# Changing a nanobody against acyl carrier protein

The target is acyl carrier protein from Hyphomicrobiales.

Target sequence: MNVREAVEDAMRQVFPSFTGPVPNELSAADVPGWDSFAHVRLMFEIESRLGCEIDVTQTYEFQDVGELMTHLAGLKHG

Starting nanobody, numbered sequentially rather than by an antibody scheme: EVQLVESGGGLVQPGGSLRLSCAASGGTSTTTLMGWFRQAPGKEREFVAAIRLSSGRKAYADSVKGRFTISADNSKNTAYLQMNSLKPEDTAVYYCAKVDENNEVDWGQGTLVTVSS

Predicted starting complex, target first:
């Protein structure tokens, strides 16, 4: 499963009412219910799908999904 | 109806320790993840620690790594937060949260931790 698919699948699970697209510039402010606990839940769902461990605290500083996916791509190939 | 009850808060001196408990009761759905958050006066609620119950996977905020330990007892539907080497900046209301297999989230009412000389 590639990074974009993993992120999109995890977002649909954590945010079931969010049905829109997931462009690179999408941020937490654009998604209702994306609070700090939802963020932890999202990271755990993504890492389960990718089979890698995500440093959750590091991901709080990303401004959008694009930065997140770039970080995740480095983990998967690194 | 699901209820989360935090306990173990109180007043402690810098360098001291506290153990917080969060017991979940009621409901029929399996808890998949539990977490601790805190809110100091005038600040936003911030992440402290979380544990995925199926795997034991743990995550911590950088400010508490090495000092706090999250654990869980699945047989009691309880998460714990062992807080060591406490500092005045750890003073906050500590909230427990959980999510179940249906992605439903519950929050506790909070327990006050005060770290002061």
């Amino acid at each position: 499963m590639n990074v974009r698919e993993a992120v999109e699948d995890a977002m649909r699970q954590v945010f079931p009412s969010f049905t829109g697209p997931v462009p690179n510039e999408l941020s937490a402010a654009d998604v209702p219910g994306w609070d700090s606990f939802a963020h932890v839940r999202l990271m755990f769902e993504i890492e389960s799908r990718l089979g890698c461990e995500i440093d959750v605290t590091q991901t709080y500083e990303f401004q959008d999904v694009g930065e997140l996916m770039t970080h995740l791509a480095g983990l998967k190939h690194g | 109806e699901v209820q989360l009850v935090e306990s173990g808060g109180g007043l402690v001196q810098p360098g001291g320790s506290l153990r917080l408990s969060c017991a979940a009761s009621g409901g029929t759905s399996t808890t998949t993840l539990m977490g601790w958050f805190r809110q100091a006066p005038g600040k936003e609620r911030e992440f402290v620690a979380a544990i995925r119950l199926s795997s034991g996977r743990k995550a911590y905020a950088d400010s508490v790594k090495g000092r706090f330990t999250i654990s869980a007892d699945n047989s009691k539907n309880t998460a714990y937060l062992q807080m060591n080497s406490l500092k005045p900046e750890d003073t906050a209301v500590y909230y427990c949260a959980k999510v179940d297999e249906n992605n439903e989230v519950d929050w506790g009412q909070g327990t006050l931790v005060t770290v002061s000389s």

All structures and shifts in binding described here are computed predictions, not measurements.

Round 1. The nanobody takes R57K and A59T in its CDR2 loop, and the modelled interaction gets much weaker. R57 had formed salt bridges with target E47 and E53 and a hydrogen bond to the backbone of target I54, while A59 lay against target F44 and V56. The variant cannot be placed reliably, and the two effects cannot be separated.

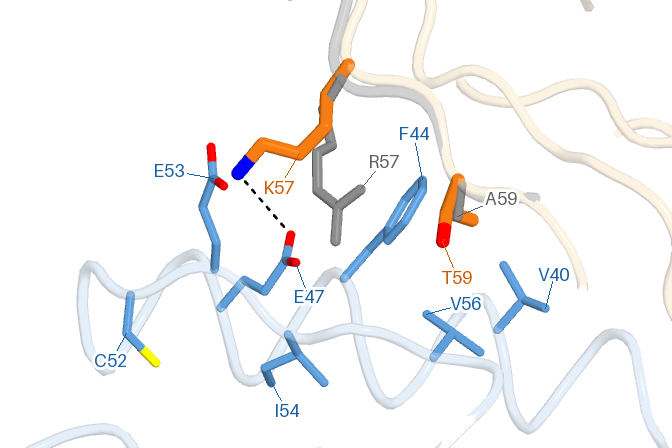
R57K and A59T near target F44, E47, E53 and V56, with old side chains gray, new ones orange and target residues blue. These views use one predicted model apiece and draw its polar contacts as dashes; the text follows the consensus of the predictions, so the two can differ.

Round 2. L33W, A50T and A97G greatly weaken the modelled interaction. In the starting design, L33 and A97 both meet target F37, and L33 also reaches target F44, which A50 only grazes. Tryptophan might crowd these rings while glycine removes a contact, but there is no dependable structure to check.

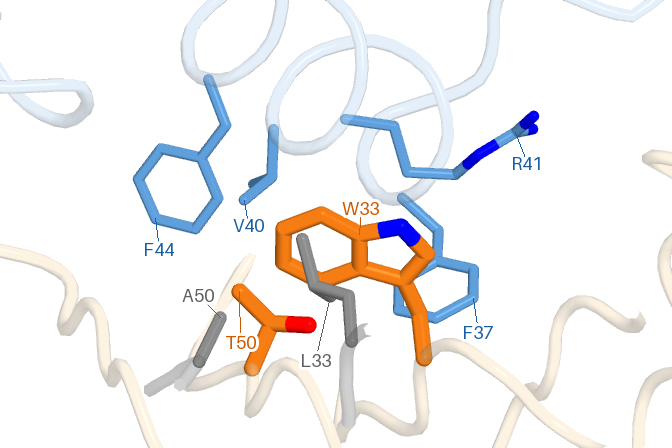
L33W and A50T beside target F37, V40, R41 and F44.

Round 3. With R57S alone, the modelled interaction gets weaker. The new binding position is uncertain, but serine is uncharged and probably too short to replace arginine's links to target E47, E53 and I54.

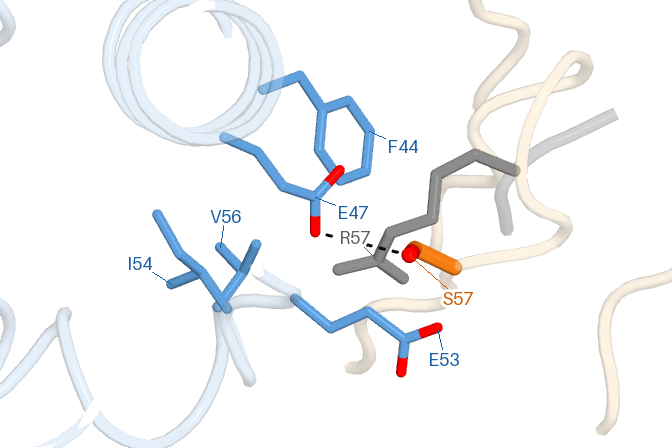
R57S with target F44, E47, E53 and I54.

Round 4. Combining R52G, A59P and A97L leaves the modelled interaction far weaker. R52 and A59 had rested on target F44, and A97 on target F37. Removing a side chain, constraining the backbone and adding bulk could each disturb that fit, and no clear arrangement emerges.

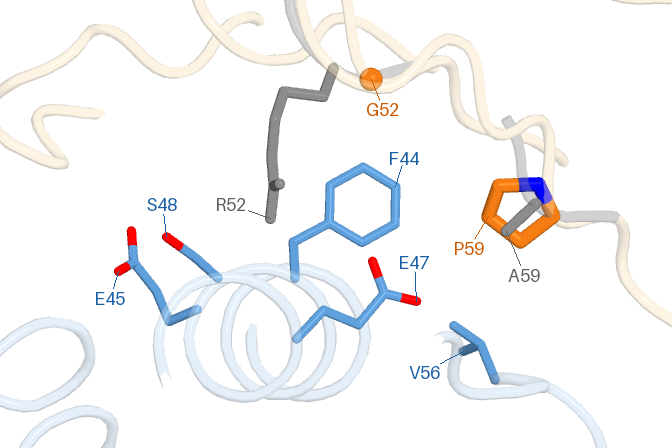
A59P and R52G near target F44, E45 and V56.

Round 5. A50V, I51V and R57L make the modelled interaction much weaker, with no trustworthy placement. A50 and I51 had only brushed target F44. Losing arginine's charge and hydrogen bonding is a plausible cause, although the valines may contribute.

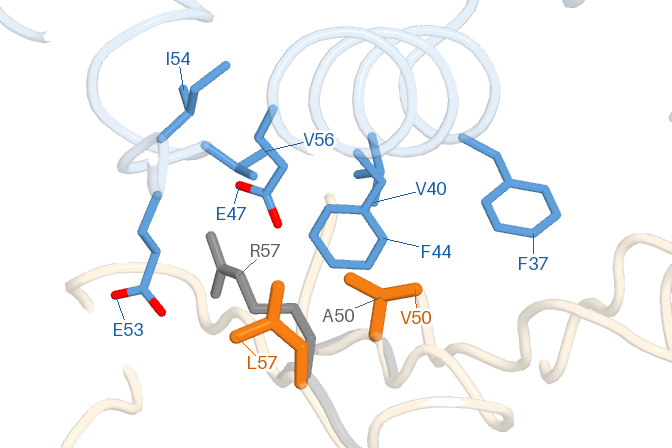
R57L and A50V, overlaid on the earlier design's pose, near target F44, E47 and E53.

Round 6. The modelled interaction weakens with R52K, A97V and N103G. The original residues touched target F44, F37 and Q13 respectively. Glycine has no side chain to take over N103's hydrogen bonding to the target Q13 backbone, but the complex is too uncertain to single out a cause.

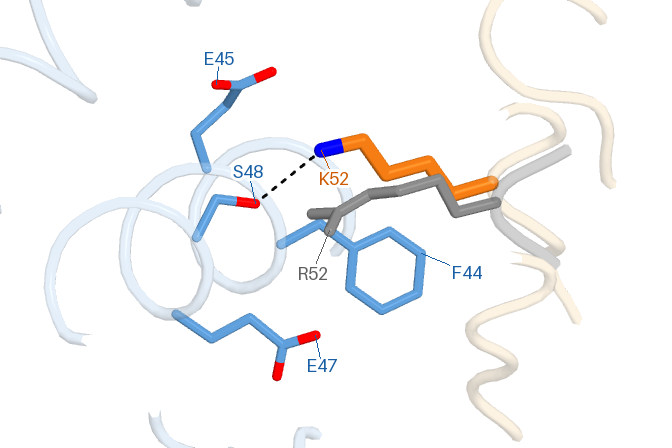
R52K beside target F44, E45, E47 and S48.

Round 7. A50W and V99Q bring a large drop in the strength of the modelled interaction. A50 sat just off target V40 and F44, and V99 lay against target R41. Tryptophan may be too big for that gap, though the prediction settles on no convincing pose.

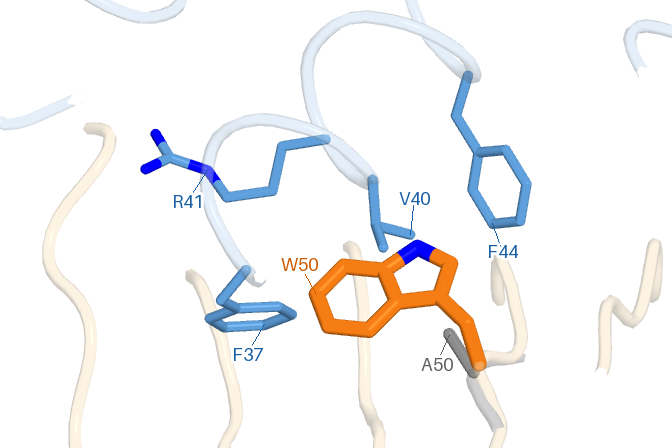
A50W, superimposed on the earlier design's pose, with target F37, V40, R41 and F44.

Round 8. R52Y by itself weakens the modelled interaction, so the starting design remains the running best. Arginine had rested against target F44. An aromatic ring might seem a natural partner for phenylalanine, yet the variant has no reliable pose, suggesting that arginine's reach or charge matters.

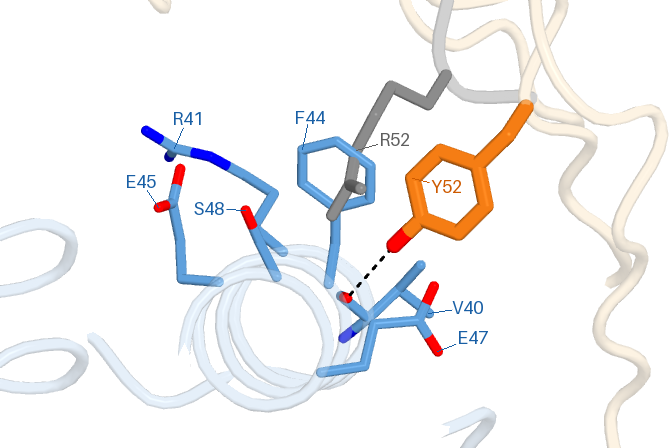
R52Y near target R41, F44, E45 and E47.

Round 9. With T31I, V99N and V105D, the modelled interaction gets stronger, and all three are carried forward. In CDR3, D105 keeps valine's contacts with target F37 and R41 and adds a salt bridge to R41, despite lying near the like-charged target D35. N99 touches both F37 and R41 on the target, where valine met only R41. Target R41 also gains packing from binder L33 and a hydrogen bond from binder N103, while binder K65 loses its salt bridge to target D55. Position 31 makes no lasting contact either way, so better engagement of target R41 is the likely explanation, though no change is isolated.

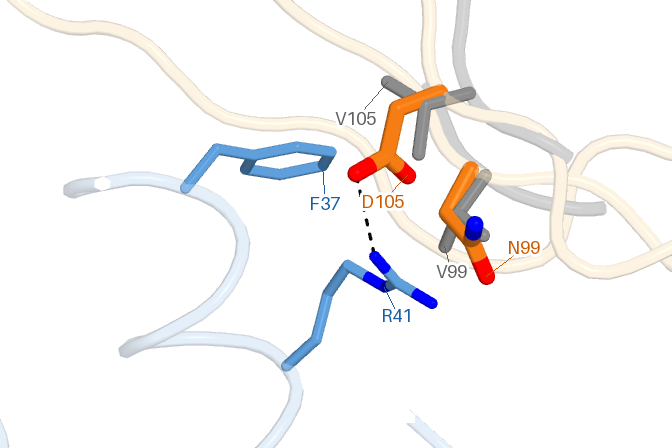
V105D and V99N with target F37 and R41.

Round 10. A59P and N99K make the modelled interaction much weaker than in the new running best. A59 had contacted target F44, and N99 target F37 and R41. Proline may distort the backbone and lysine may repel target R41, but without a credible pose both remain guesses.

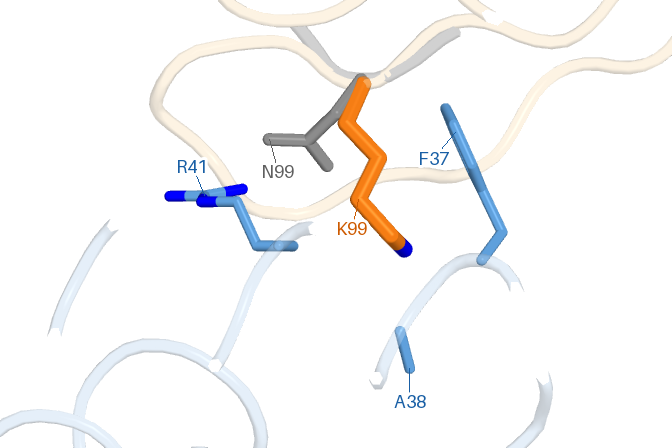
N99K beside target F37, A38 and R41.

Round 11. R57K, now on its own, gives a weaker modelled interaction. Lysine still meets target F44 and forms salt bridges with both target E47 and E53, whereas arginine in the running best bridges only to E47. However, the hydrogen bond to the target I54 backbone and the packing against target E53 disappear. Positive charge alone seems insufficient here.

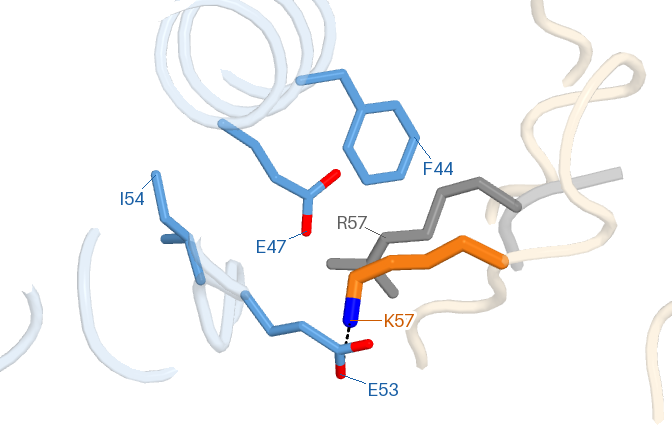
R57K with target F44, E47, E53 and I54.

Round 12. M34W in CDR1 strengthens the modelled interaction and joins the running best. Methionine and tryptophan alike only skim target F37, so direct contact does not explain the gain. Binder W107 acquires a hydrogen bond to target D35, which may reflect a small rearrangement of the nanobody.

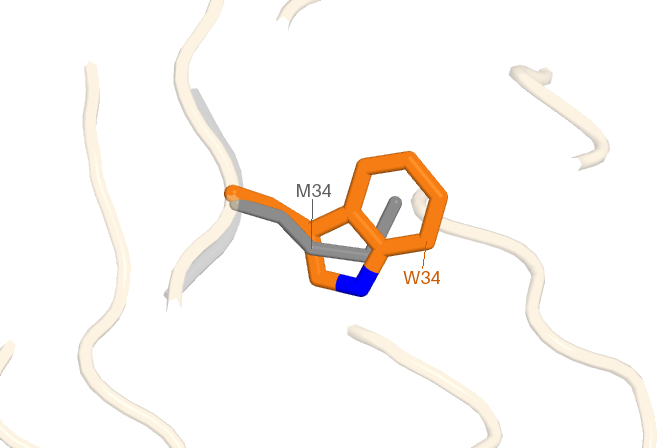
M34W, with no target residue near enough to draw.

Round 13. L33I and G56D together yield a stronger modelled interaction, and both are kept. Isoleucine touches target F37, R41 and F44 just as leucine did, and position 56 has no steady partner before or after. Binder W107 even loses its hydrogen bond to target D35. The contacts leave this gain unexplained.

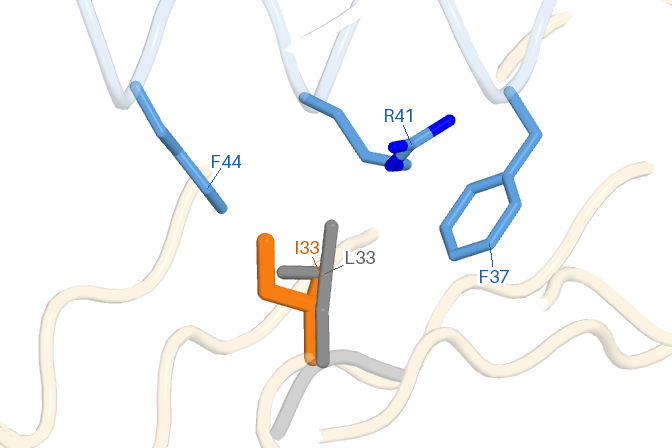
L33I against target F37, R41 and F44.

Round 14. After R57P, the modelled interaction is far weaker. Proline hardly reaches target F44 and E47, and it makes neither the salt bridge to target E47 nor the hydrogen bond to target I54. The disturbance appears to spread to CDR3, where N103 loses its bond to target Q13 and D105 its packing against target R41.

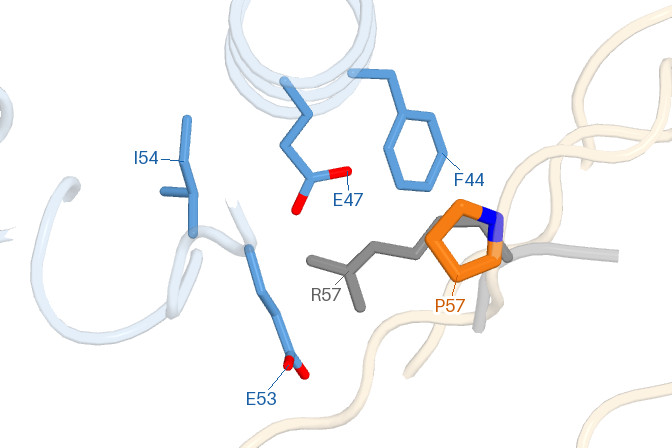
R57P near target F44, E47, E53 and I54.

Round 15. N99E weakens the modelled interaction. Glutamate keeps asparagine's contacts with target F37 and R41 and adds a salt bridge to R41, so the contacts alone would suggest the opposite. Perhaps a second acid is unwelcome where binder D105 already pairs with that arginine.

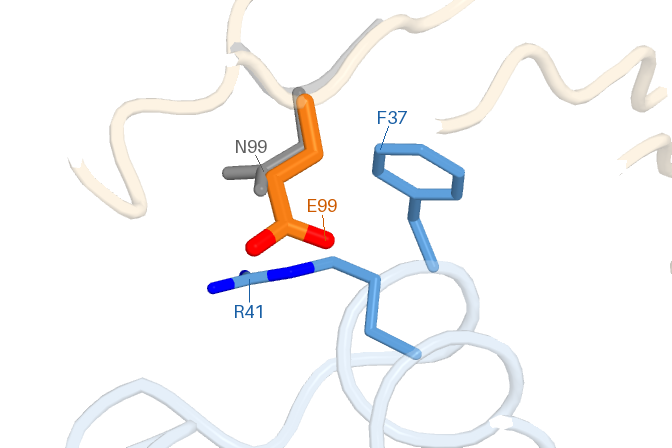
N99E beside target F37 and R41.

Round 16. The modelled interaction becomes much weaker with I33L, R57K and N103S. Position 33 keeps its partners, but K57 now makes only glancing contact with target F44 and E47. S103 loses asparagine's hydrogen bonds to target Q13 and R41. Loosening two polar attachments at once probably accounts for much of the drop.

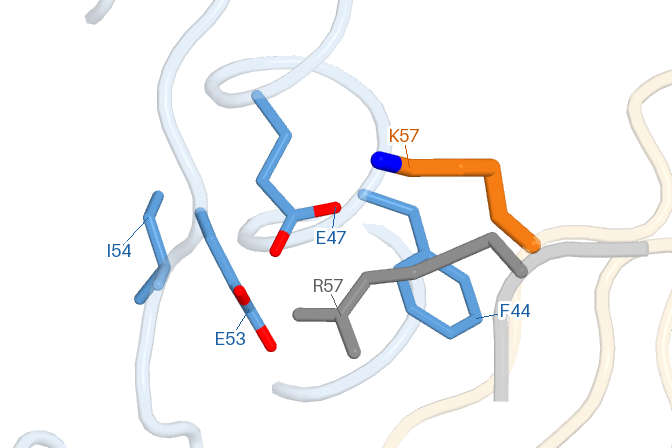
R57K alongside target F44, E47, E53 and I54.

Round 17. S29A leaves the modelled interaction essentially unchanged and is not kept. Neither serine nor alanine at this CDR1 position holds a steady contact with the target, which fits the result.

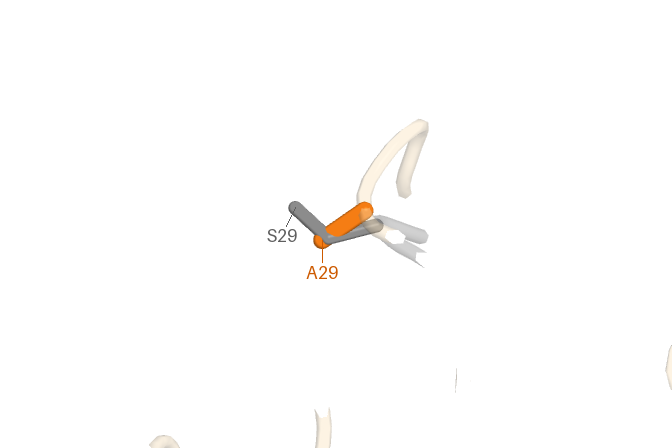
S29A, with no target residue close enough to show.

Round 18. A50L, R57Y and A97S sharply weaken the modelled interaction. In the running best, A50 sits against target F44 and A97 against target F37. Leucine may crowd the first ring, serine may suit the second poorly, and tyrosine cannot form the salt bridge to target E47. The variant's own contacts are too uncertain to read.

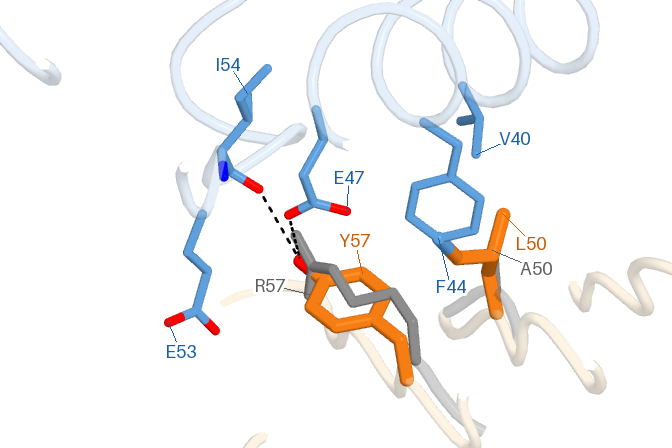
R57Y and A50L near target V40, F44, E47 and E53.

The best design overall comes from round 13 and carries T31I, L33I, M34W, G56D, V99N and V105D. Its modelled interaction is much stronger than the starting design's, and its interface is predicted with confidence.

Final sequence: EVQLVESGGGLVQPGGSLRLSCAASGGTSTITIWGWFRQAPGKEREFVAAIRLSSDRKAYADSVKGRFTISADNSKNTAYLQMNSLKPEDTAVYYCAKNDENNEDDWGQGTLVTVSS

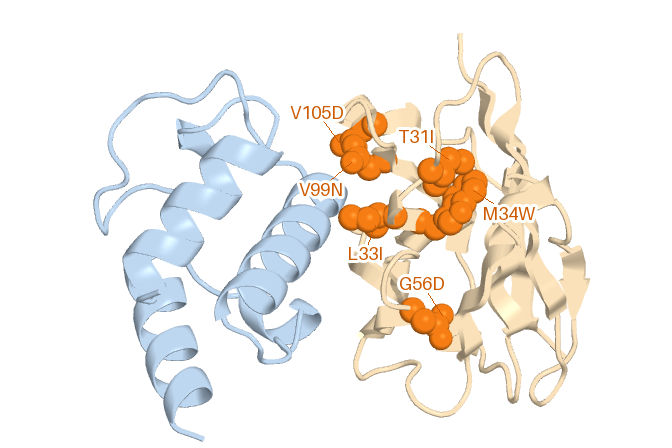
The final complex, with the target pale blue, the binder pale orange and side chains that differ from the start as orange spheres.

The predictions favor a binder that covers the target's helical face around F37 and F44. Binder I33 spans both rings, A50 and A59 meet target F44, and A97 and W107 meet target F37. The binder's framework residues F37 and F47 extend this nonpolar cover over target V40. Keeping the three alanines looks safest, although their replacements were only tested alongside other changes. Binder W34 is also favored, apparently indirectly.

Around that core, the predictions favor specific polar partners. Binder R57 pairs with target E47 and bonds to the target I54 backbone, and lysine, serine and proline each fall short there. Binder R52 lies on target F44 and pairs with target E45. Target R41 is best served by an acid at binder position 105 with neutral asparagines at 99 and 103, though that evidence comes mostly from combined changes.

The predictions argue against replacing either binder arginine, putting a charge at position 99 and, more tentatively, adding bulk at 50 or 97, placing proline at 59 or shortening N103. An extra salt bridge does not by itself ensure stronger predicted binding to this target.